Substitutions in a minibinder designed against a ribonuclease P protein component

Target, the ribonuclease P protein component of a Planctomycetales bacterium: MVEESVLPADDESLPKTHRLRSRAEFQRVFKAKTSAADPTLIVYGLPNNLGHSRLGLVVSRKVGKAVVRNRWKRLLREAFRRQRAEIPPGIDYVVLPRAGVKPLWSNVAKSLQQLTRRVARKTRSPR

Starting minibinder, 89 residues: QEDDEGMVPIEVFVEEEDADLPAKIRKNEDGSVSVRVQHDGKTLGFLLPAEGDSEVDLSSMSEEDLAAMLRIMVGVFAAAEEYLEELDQ

Predicted complex (target, then binder):
Amino acid sequence: MVEESVLPADDESLPKTHRLRSRAEFQRVFKAKTSAADPTLIVYGLPNNLGHSRLGLVVSRKVGKAVVRNRWKRLLREAFRRQRAEIPPGIDYVVLPRAGVKPLWSNVAKSLQQLTRRVARKTRSPR
Amino acid sequence: QEDDEGMVPIEVFVEEEDADLPAKIRKNEDGSVSVRVQHDGKTLGFLLPAEGDSEVDLSSMSEEDLAAMLRIMVGVFAAAEEYLEELDQ
Repeated sequence: MVEESVLPADDESLPKTHRLRSRAEFQRVFKAKTSAADPTLIVYGLPNNLGHSRLGLVVSRKVGKAVVRNRWKRLLREAFRRQRAEIPPGIDYVVLPRAGVKPLWSNVAKSLQQLTRRVARKTRSPR
Repeated sequence: QEDDEGMVPIEVFVEEEDADLPAKIRKNEDGSVSVRVQHDGKTLGFLLPAEGDSEVDLSSMSEEDLAAMLRIMVGVFAAAEEYLEELDQ
């Protein structure tokens, strides 16, 4: 389990302006069917008309019990916040952690960066 | 109508399958919506809060089950909104 002192509280990590809020927003991202995956994460993306990117999460009960699932949410929000310069802007991303991976920075940081770049390329060149 | 858990039967339309799937739905006291969808002999669970991130309950995290969940998820969100609108009437 990732130590509590490494990750900020949920309300201190990623501001609400950078989170997907409504069910309709999640639906639109999934409906676009633009995704990329590796052994750690699955990432979906849909261009938005904002000056920044946003993050939504879908967490399966198979990744762990509630404490572990909440840890995943906090970790992914923090990784998204800290890596803003490397994550392509102007896209609504939905991220799903896969099972069998511990919620640690070393496991997710590179995956999130690489997968968001892959998804962004697909949104510009859907072929 | 409602079952033992307070869930109401609905159908979830899945565009890629051109099919309505049997499902059950409930609005929880905190404003979230729980949906359970039957697909290929499996039950997929969805917890959709009023705002923010969702949770899913799948049989496995296999590529097949994840793909099915993602196909179904669009219809689940649509069915939840329709159900909530009916409750407000």

The target site is strongly basic. Arg21, Arg23, Lys33, Arg61, Lys62, Arg69, Lys73, Arg77 and Arg98 lie around a nonpolar patch formed by Phe26, Phe30, Ile42, Tyr44 and Val58. The binder lays its first helix on this patch, while its acidic segment from Glu51 to Asp57 runs alongside the target strand containing Leu57 to Ser60. All structures and binding outcomes described here are computational estimates, and none has been measured.

Met61Glu is predicted to be beneficial. The methionine, in a binder loop, lies against target Ser60, Lys62, Arg98 and Ala99, whereas the glutamate only grazes Lys62. An acid may suit these basic surroundings, but the local contacts do not explain the gain, and the whole binder shifts, bringing its Pro49 against target Arg23 and Phe26. This variant becomes the working design.

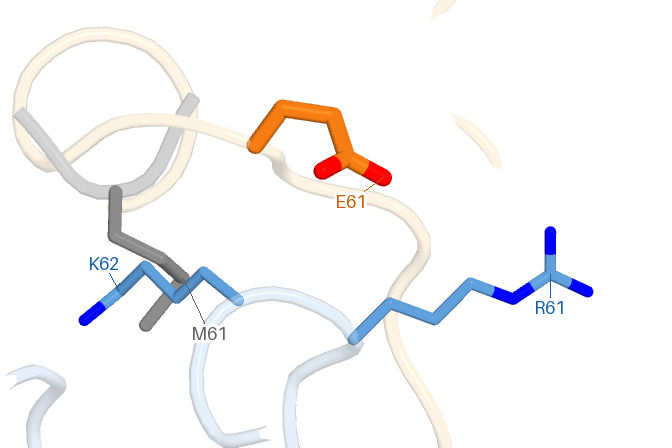
Met61Glu near target Arg61 and Lys62, with the old binder superposed on the new pose, the old side chain in gray, the new one in orange and target residues in blue. The close-ups each come from a single predicted structure, whose polar contacts are dashed; the discussion ignores those that don't recur across predictions.

With Glu55Ala, predicted affinity is much lower. In the working design this strand glutamate forms salt bridges with target Lys73 and Arg77, while alanine only rests against Lys73. Losing the charge pairing probably costs far more than is gained by removing an acid from near target Asp10. Glu55 is kept.

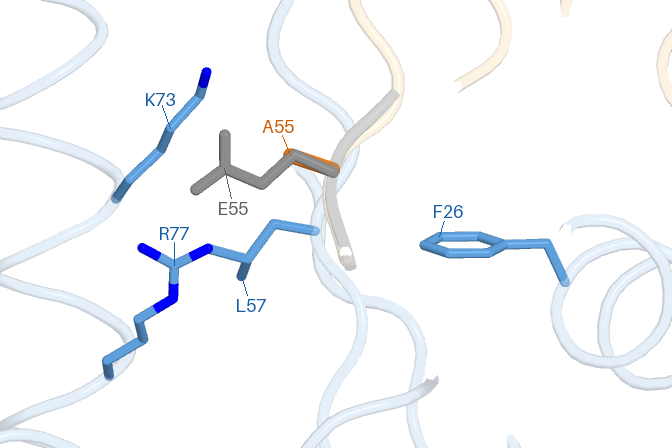
Glu55Ala with target Phe26, Leu57, Lys73 and Arg77.

Ser54Pro has a positive predicted effect. The loop serine touches target Arg19 and forms a backbone hydrogen bond with target Leu57. Proline gives these up and sits against target Phe26 and Val58, and the binder shifts again, restoring a salt bridge from its Glu51 to target Arg21. Covering the nonpolar patch plausibly accounts for the gain, and Pro54 is carried forward.

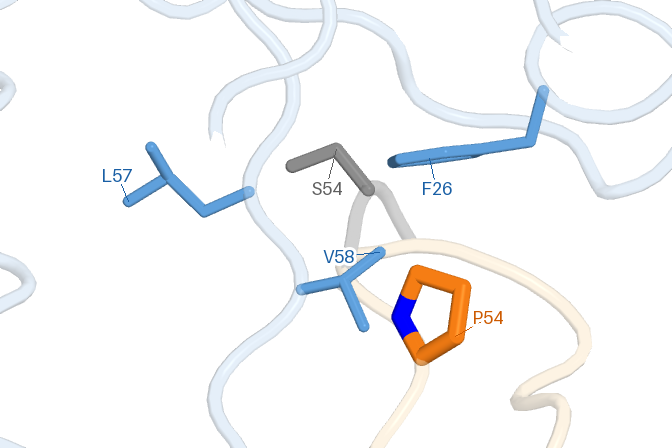
Ser54Pro with target Phe26, Leu57 and Val58, the old binder superposed on the new pose.

Predicted affinity is higher with Glu16Asp/Ser59Pro/Leu70Pro. Asp16 preserves a loop salt bridge to target Lys33, and Pro59 loses the serine's backbone hydrogen bond to target Lys62. In the helix, Pro70 touches target Phe30 as well as the Tyr44 that leucine reaches. Binder Val56 also gains backbone pairing with target Val59. No single substitution can be credited, and all three enter the working design.

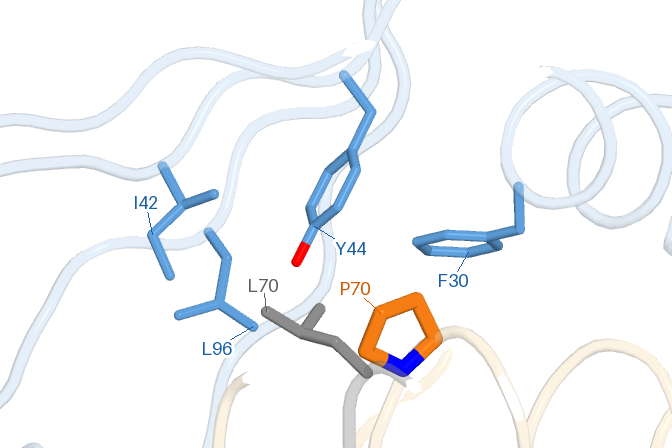
Leu70Pro with target Phe30, Ile42, Tyr44 and Leu96.

Glu55Leu/Asp57Val/Glu61Lys is predicted to be strongly deleterious. Leu55 lies against target Arg61 and Arg69 but cannot replace the glutamate's salt bridges, now made to Arg69 and Lys73. Val57 touches target Arg61 as the aspartate does, and Lys61 loses the glutamate's hydrogen bond to the backbone of target Ala99. Removing three acids and adding a base probably suits this positive surface poorly, in line with Glu55Ala. The set is discarded.

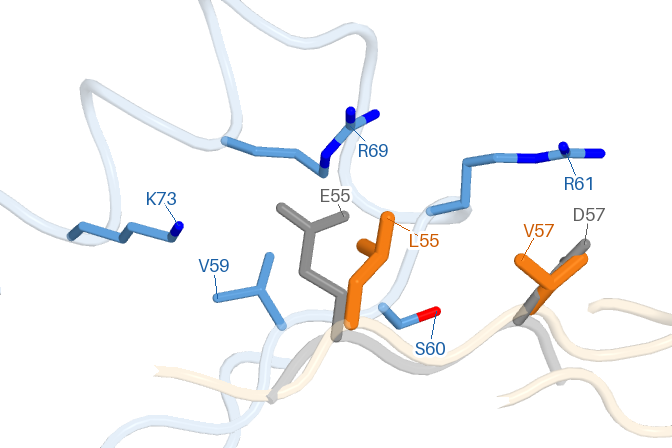
Glu55Leu and Asp57Val with target Val59, Ser60, Arg61, Arg69 and Lys73.

Met73Tyr is predicted to be neutral. The helix methionine contacts target Phe30 and Val58. Tyrosine leaves Val58, lies against target Phe26, Gln27 and Phe30, and hydrogen bonds to the Arg23 backbone. Binder Phe77 meanwhile loses contact with both target phenylalanines, so gains and losses may cancel. Met73 stays.

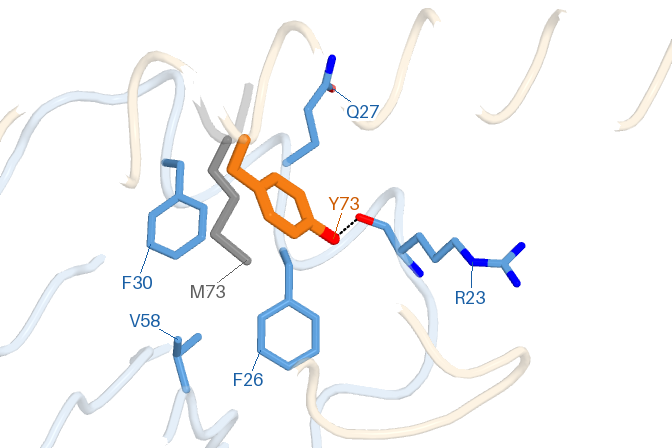
Met73Tyr with target Arg23, Phe26, Gln27, Phe30 and Val58.

Asp16Glu/Ser60Gln/Phe77Leu leaves predicted affinity about the same. Either acid at position 16 pairs with target Lys33, and either residue at loop position 60 only brushes target Lys62. In the helix, Leu77 retains the phenylalanine's contacts with target Arg23, Phe26 and Gln27 but not Phe30. A smaller hydrophobic residue seems tolerable here, at least in this combination. The working design is unchanged.

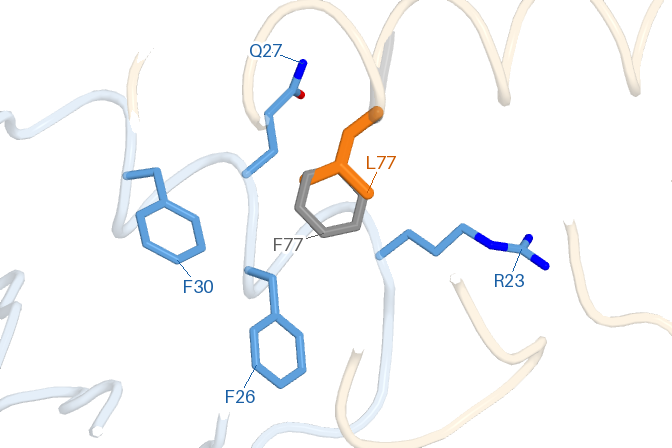
Phe77Leu with target Arg23, Phe26, Gln27 and Phe30.

The predicted effect of Val35Ile/Glu51Asp/Pro59Leu is negative. Strand position 35 has no lasting contact with the target, Asp51 maintains the salt bridge to target Arg21, and Leu59 adds a backbone hydrogen bond to target Lys62. These contacts do not account for the loss, and none of the three is adopted.

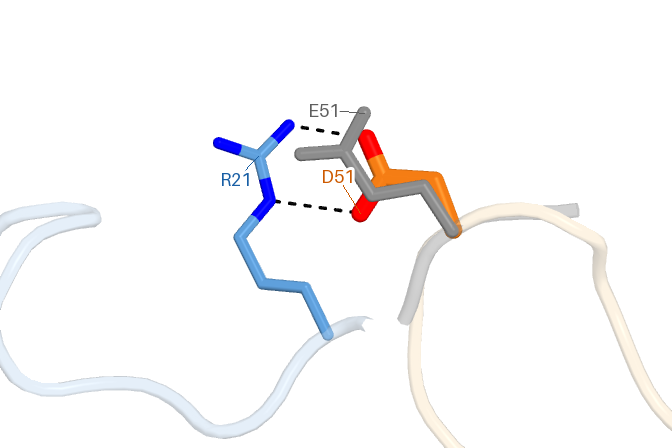
Glu51Asp with target Arg21.

For Asp53Lys/Val56Phe/Phe77Thr, predicted affinity is far lower. No reliable binding arrangement emerges, so only the original contacts can be described. Asp53 forms a salt bridge with target Arg77 and a hydrogen bond to the target Leu57 backbone. Val56 touches target Val58 and Ser60 and pairs with the backbone of target Val59 and Arg61, while Phe77 covers target Phe26 and Phe30. Charge reversal, crowding of the paired strand and lost nonpolar contact could each contribute. The variant is dropped.

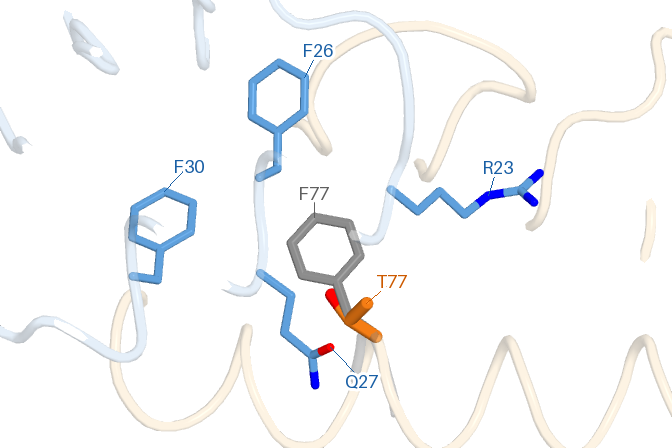
Phe77Thr with target Arg23, Phe26, Gln27 and Phe30, the variant superposed on the working design's pose.

Glu51Arg has essentially no predicted effect. A salt bridge to target Arg21 gives way to two positive charges close together, which suggests that this loop pairing contributes little. Glu51 is retained.

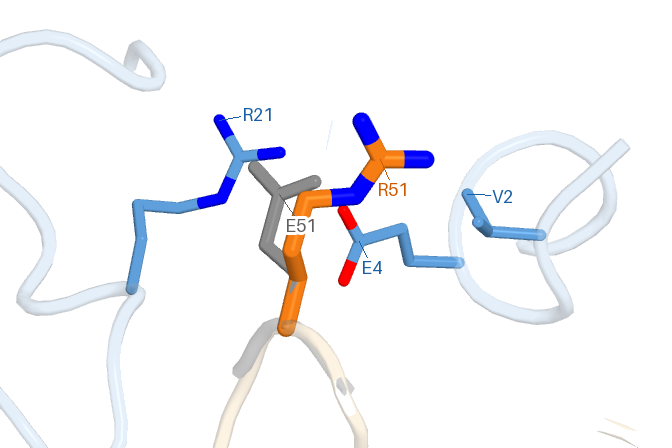
Glu51Arg with target Val2, Glu4 and Arg21.

Glu51Arg/Glu55Ile/Asp57Lys is predicted to be deleterious. Arg51 again sits near target Arg21, and Ile55 and Lys57 both touch target Arg61, but the salt bridges to target Arg69 and Lys73 are gone. Since Glu51Arg alone is neutral, the two strand substitutions are the likelier cause. The working design stands.

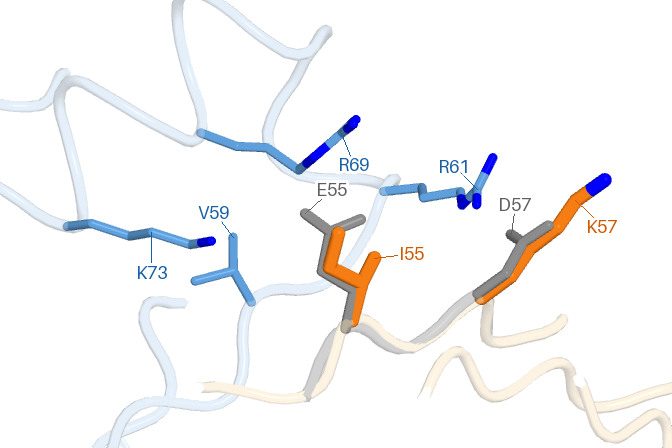
Glu55Ile and Asp57Lys with target Val59, Arg61, Arg69 and Lys73.

Pro54Met is neutral in the prediction. Methionine keeps the contacts with target Phe26 and Val58, reaches target Arg23, and allows backbone hydrogen bonds with target Leu57 and Val59. Proline and methionine share nonpolar contacts that serine lacks, so these probably matter more than the proline ring itself. Pro54 remains.

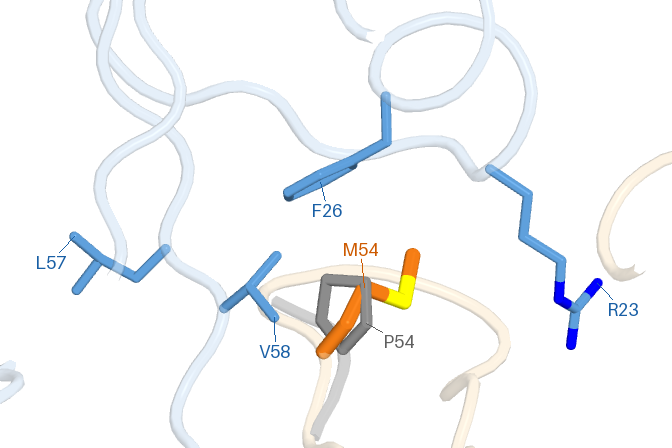
Pro54Met with target Arg23, Phe26, Leu57 and Val58.

Predicted affinity changes little with Pro70Ser. The serine trades nonpolar contact with target Phe30 and Tyr44 for a hydrogen bond to Tyr44, and binder Phe77 loses touch with Phe30. This helix position apparently accepts a small polar residue too. Pro70 is kept.

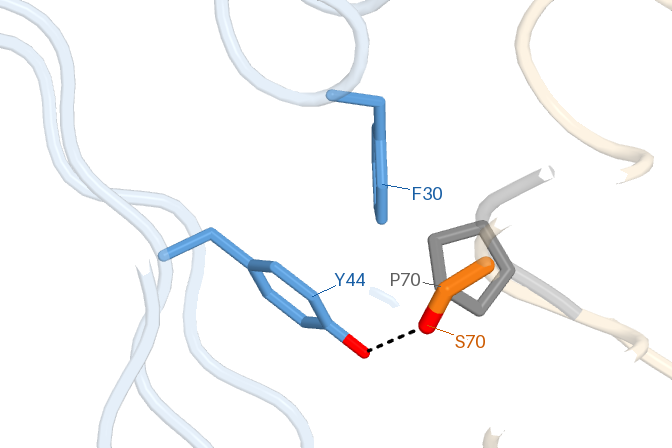
Pro70Ser with target Phe30 and Tyr44.

Asp53Val/Leu58Asn/Ala78Lys lowers predicted affinity. Val53 lies against target Leu57, Val58, Val59 and Lys73 but lacks the aspartate's salt bridge to Arg77 and its hydrogen bond to the Leu57 backbone. Asn58, in a loop, hydrogen bonds to target Ser60 in place of the leucine's backbone bond to Lys62. Helix position 78 remains at the fringe, near target Gln27. The loss of Asp53 is a plausible cause, though it is not isolated, and the set is not taken up.

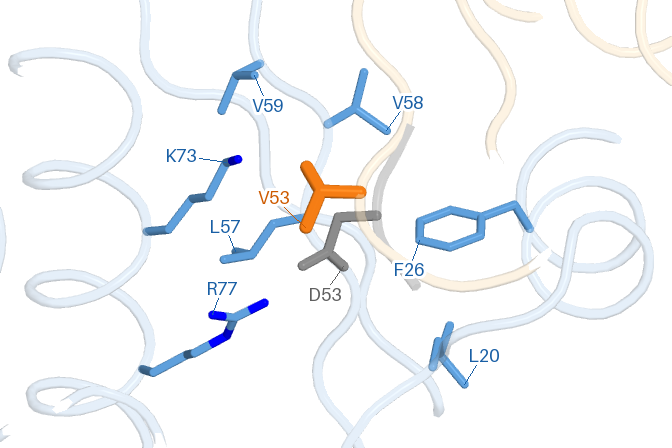
Asp53Val with target Leu20, Phe26, Leu57, Val58, Val59, Lys73 and Arg77.

Asp40Asn is predicted to be neutral. Neither side chain at this loop position makes a persistent contact with the target, suggesting that an acid away from the interface adds little. Asp40 stays.

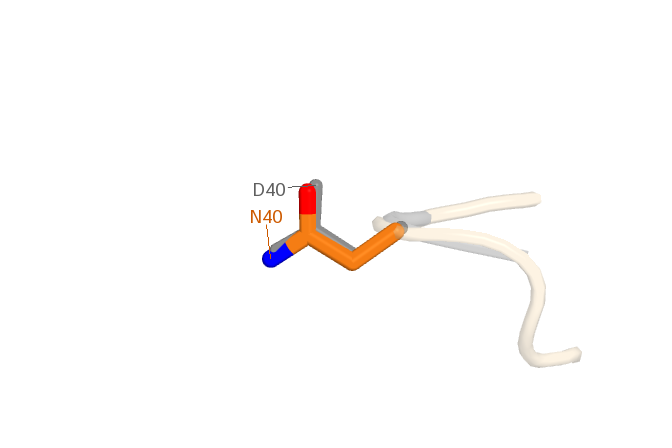
Asp40Asn, with no target residue near enough to be shown.

Ser60Tyr/Met69Trp/Pro70Phe has a large negative predicted effect. Tyr60 only skims target Lys62, as the serine does. In the helix, Trp69 loses the methionine's light contact with target Phe30, Tyr44 and Leu96, and Phe70 meets the same target residues as proline, Phe30 and Tyr44. The backbone bonds from binder Val56 to target Val59 and from binder Val74 to target Gln27 disappear, so the added bulk may disturb how the helix and strand sit. The substitutions are not retained.

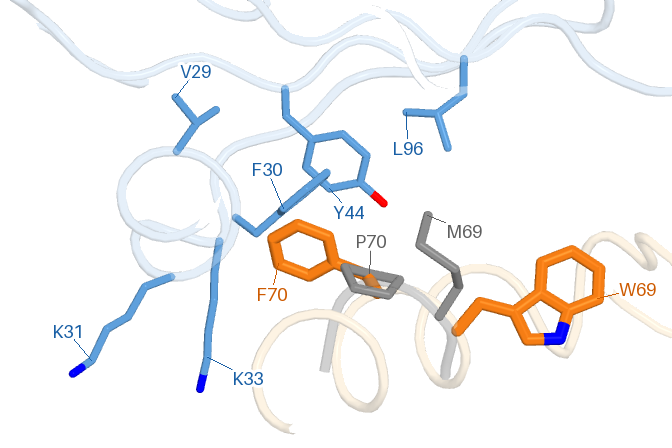
Pro70Phe and Met69Trp with target Val29, Phe30, Lys31, Lys33, Tyr44 and Leu96.

The best design overall carries Glu16Asp/Ser54Pro/Ser59Pro/Met61Glu/Leu70Pro. Its predicted affinity is much higher than that of the starting design, and its interface is modelled with confidence.

Final sequence: QEDDEGMVPIEVFVEDEDADLPAKIRKNEDGSVSVRVQHDGKTLGFLLPAEGDPEVDLPSESEEDLAAMPRIMVGVFAAAEEYLEELDQ

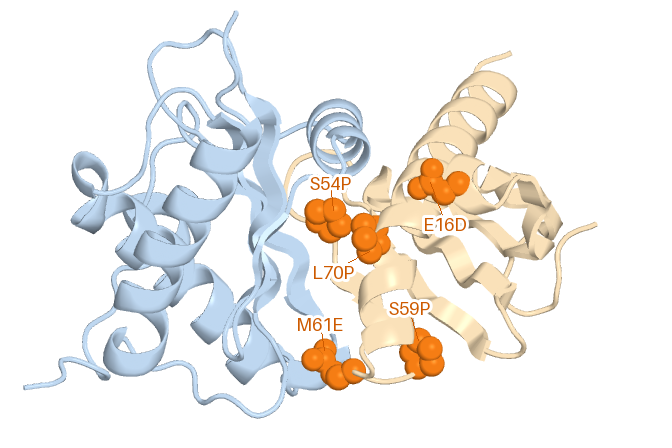
The final complex, with the target in pale blue, the binder in pale orange and the side chains that differ from the start as orange spheres.

Against this target, the predictions favor an acidic segment paired with the target's strand, next to a nonpolar surface covering its aromatic patch. The clearest preference is for glutamate at binder position 55, facing target Arg69 and Lys73, since every design lacking it has lower predicted affinity. Asp53, facing target Arg77, and Val56, in the paired strand, also appear worth keeping, although neither is changed alone. Glutamate is favored over methionine at position 61, and a nonpolar residue such as proline or methionine suits position 54, against target Phe26 and Val58.

On the binder helix, the predictions support hydrophobic or aromatic side chains at positions 73 and 77 and accept proline or serine at 70. Position 16 takes either acid, and the charges at 40 and 51 matter little. The changes to avoid are removing or reversing the negative charge at positions 53 and 55 and, on the evidence of combined substitutions only, adding bulky aromatics at 56 or around 69 and 70.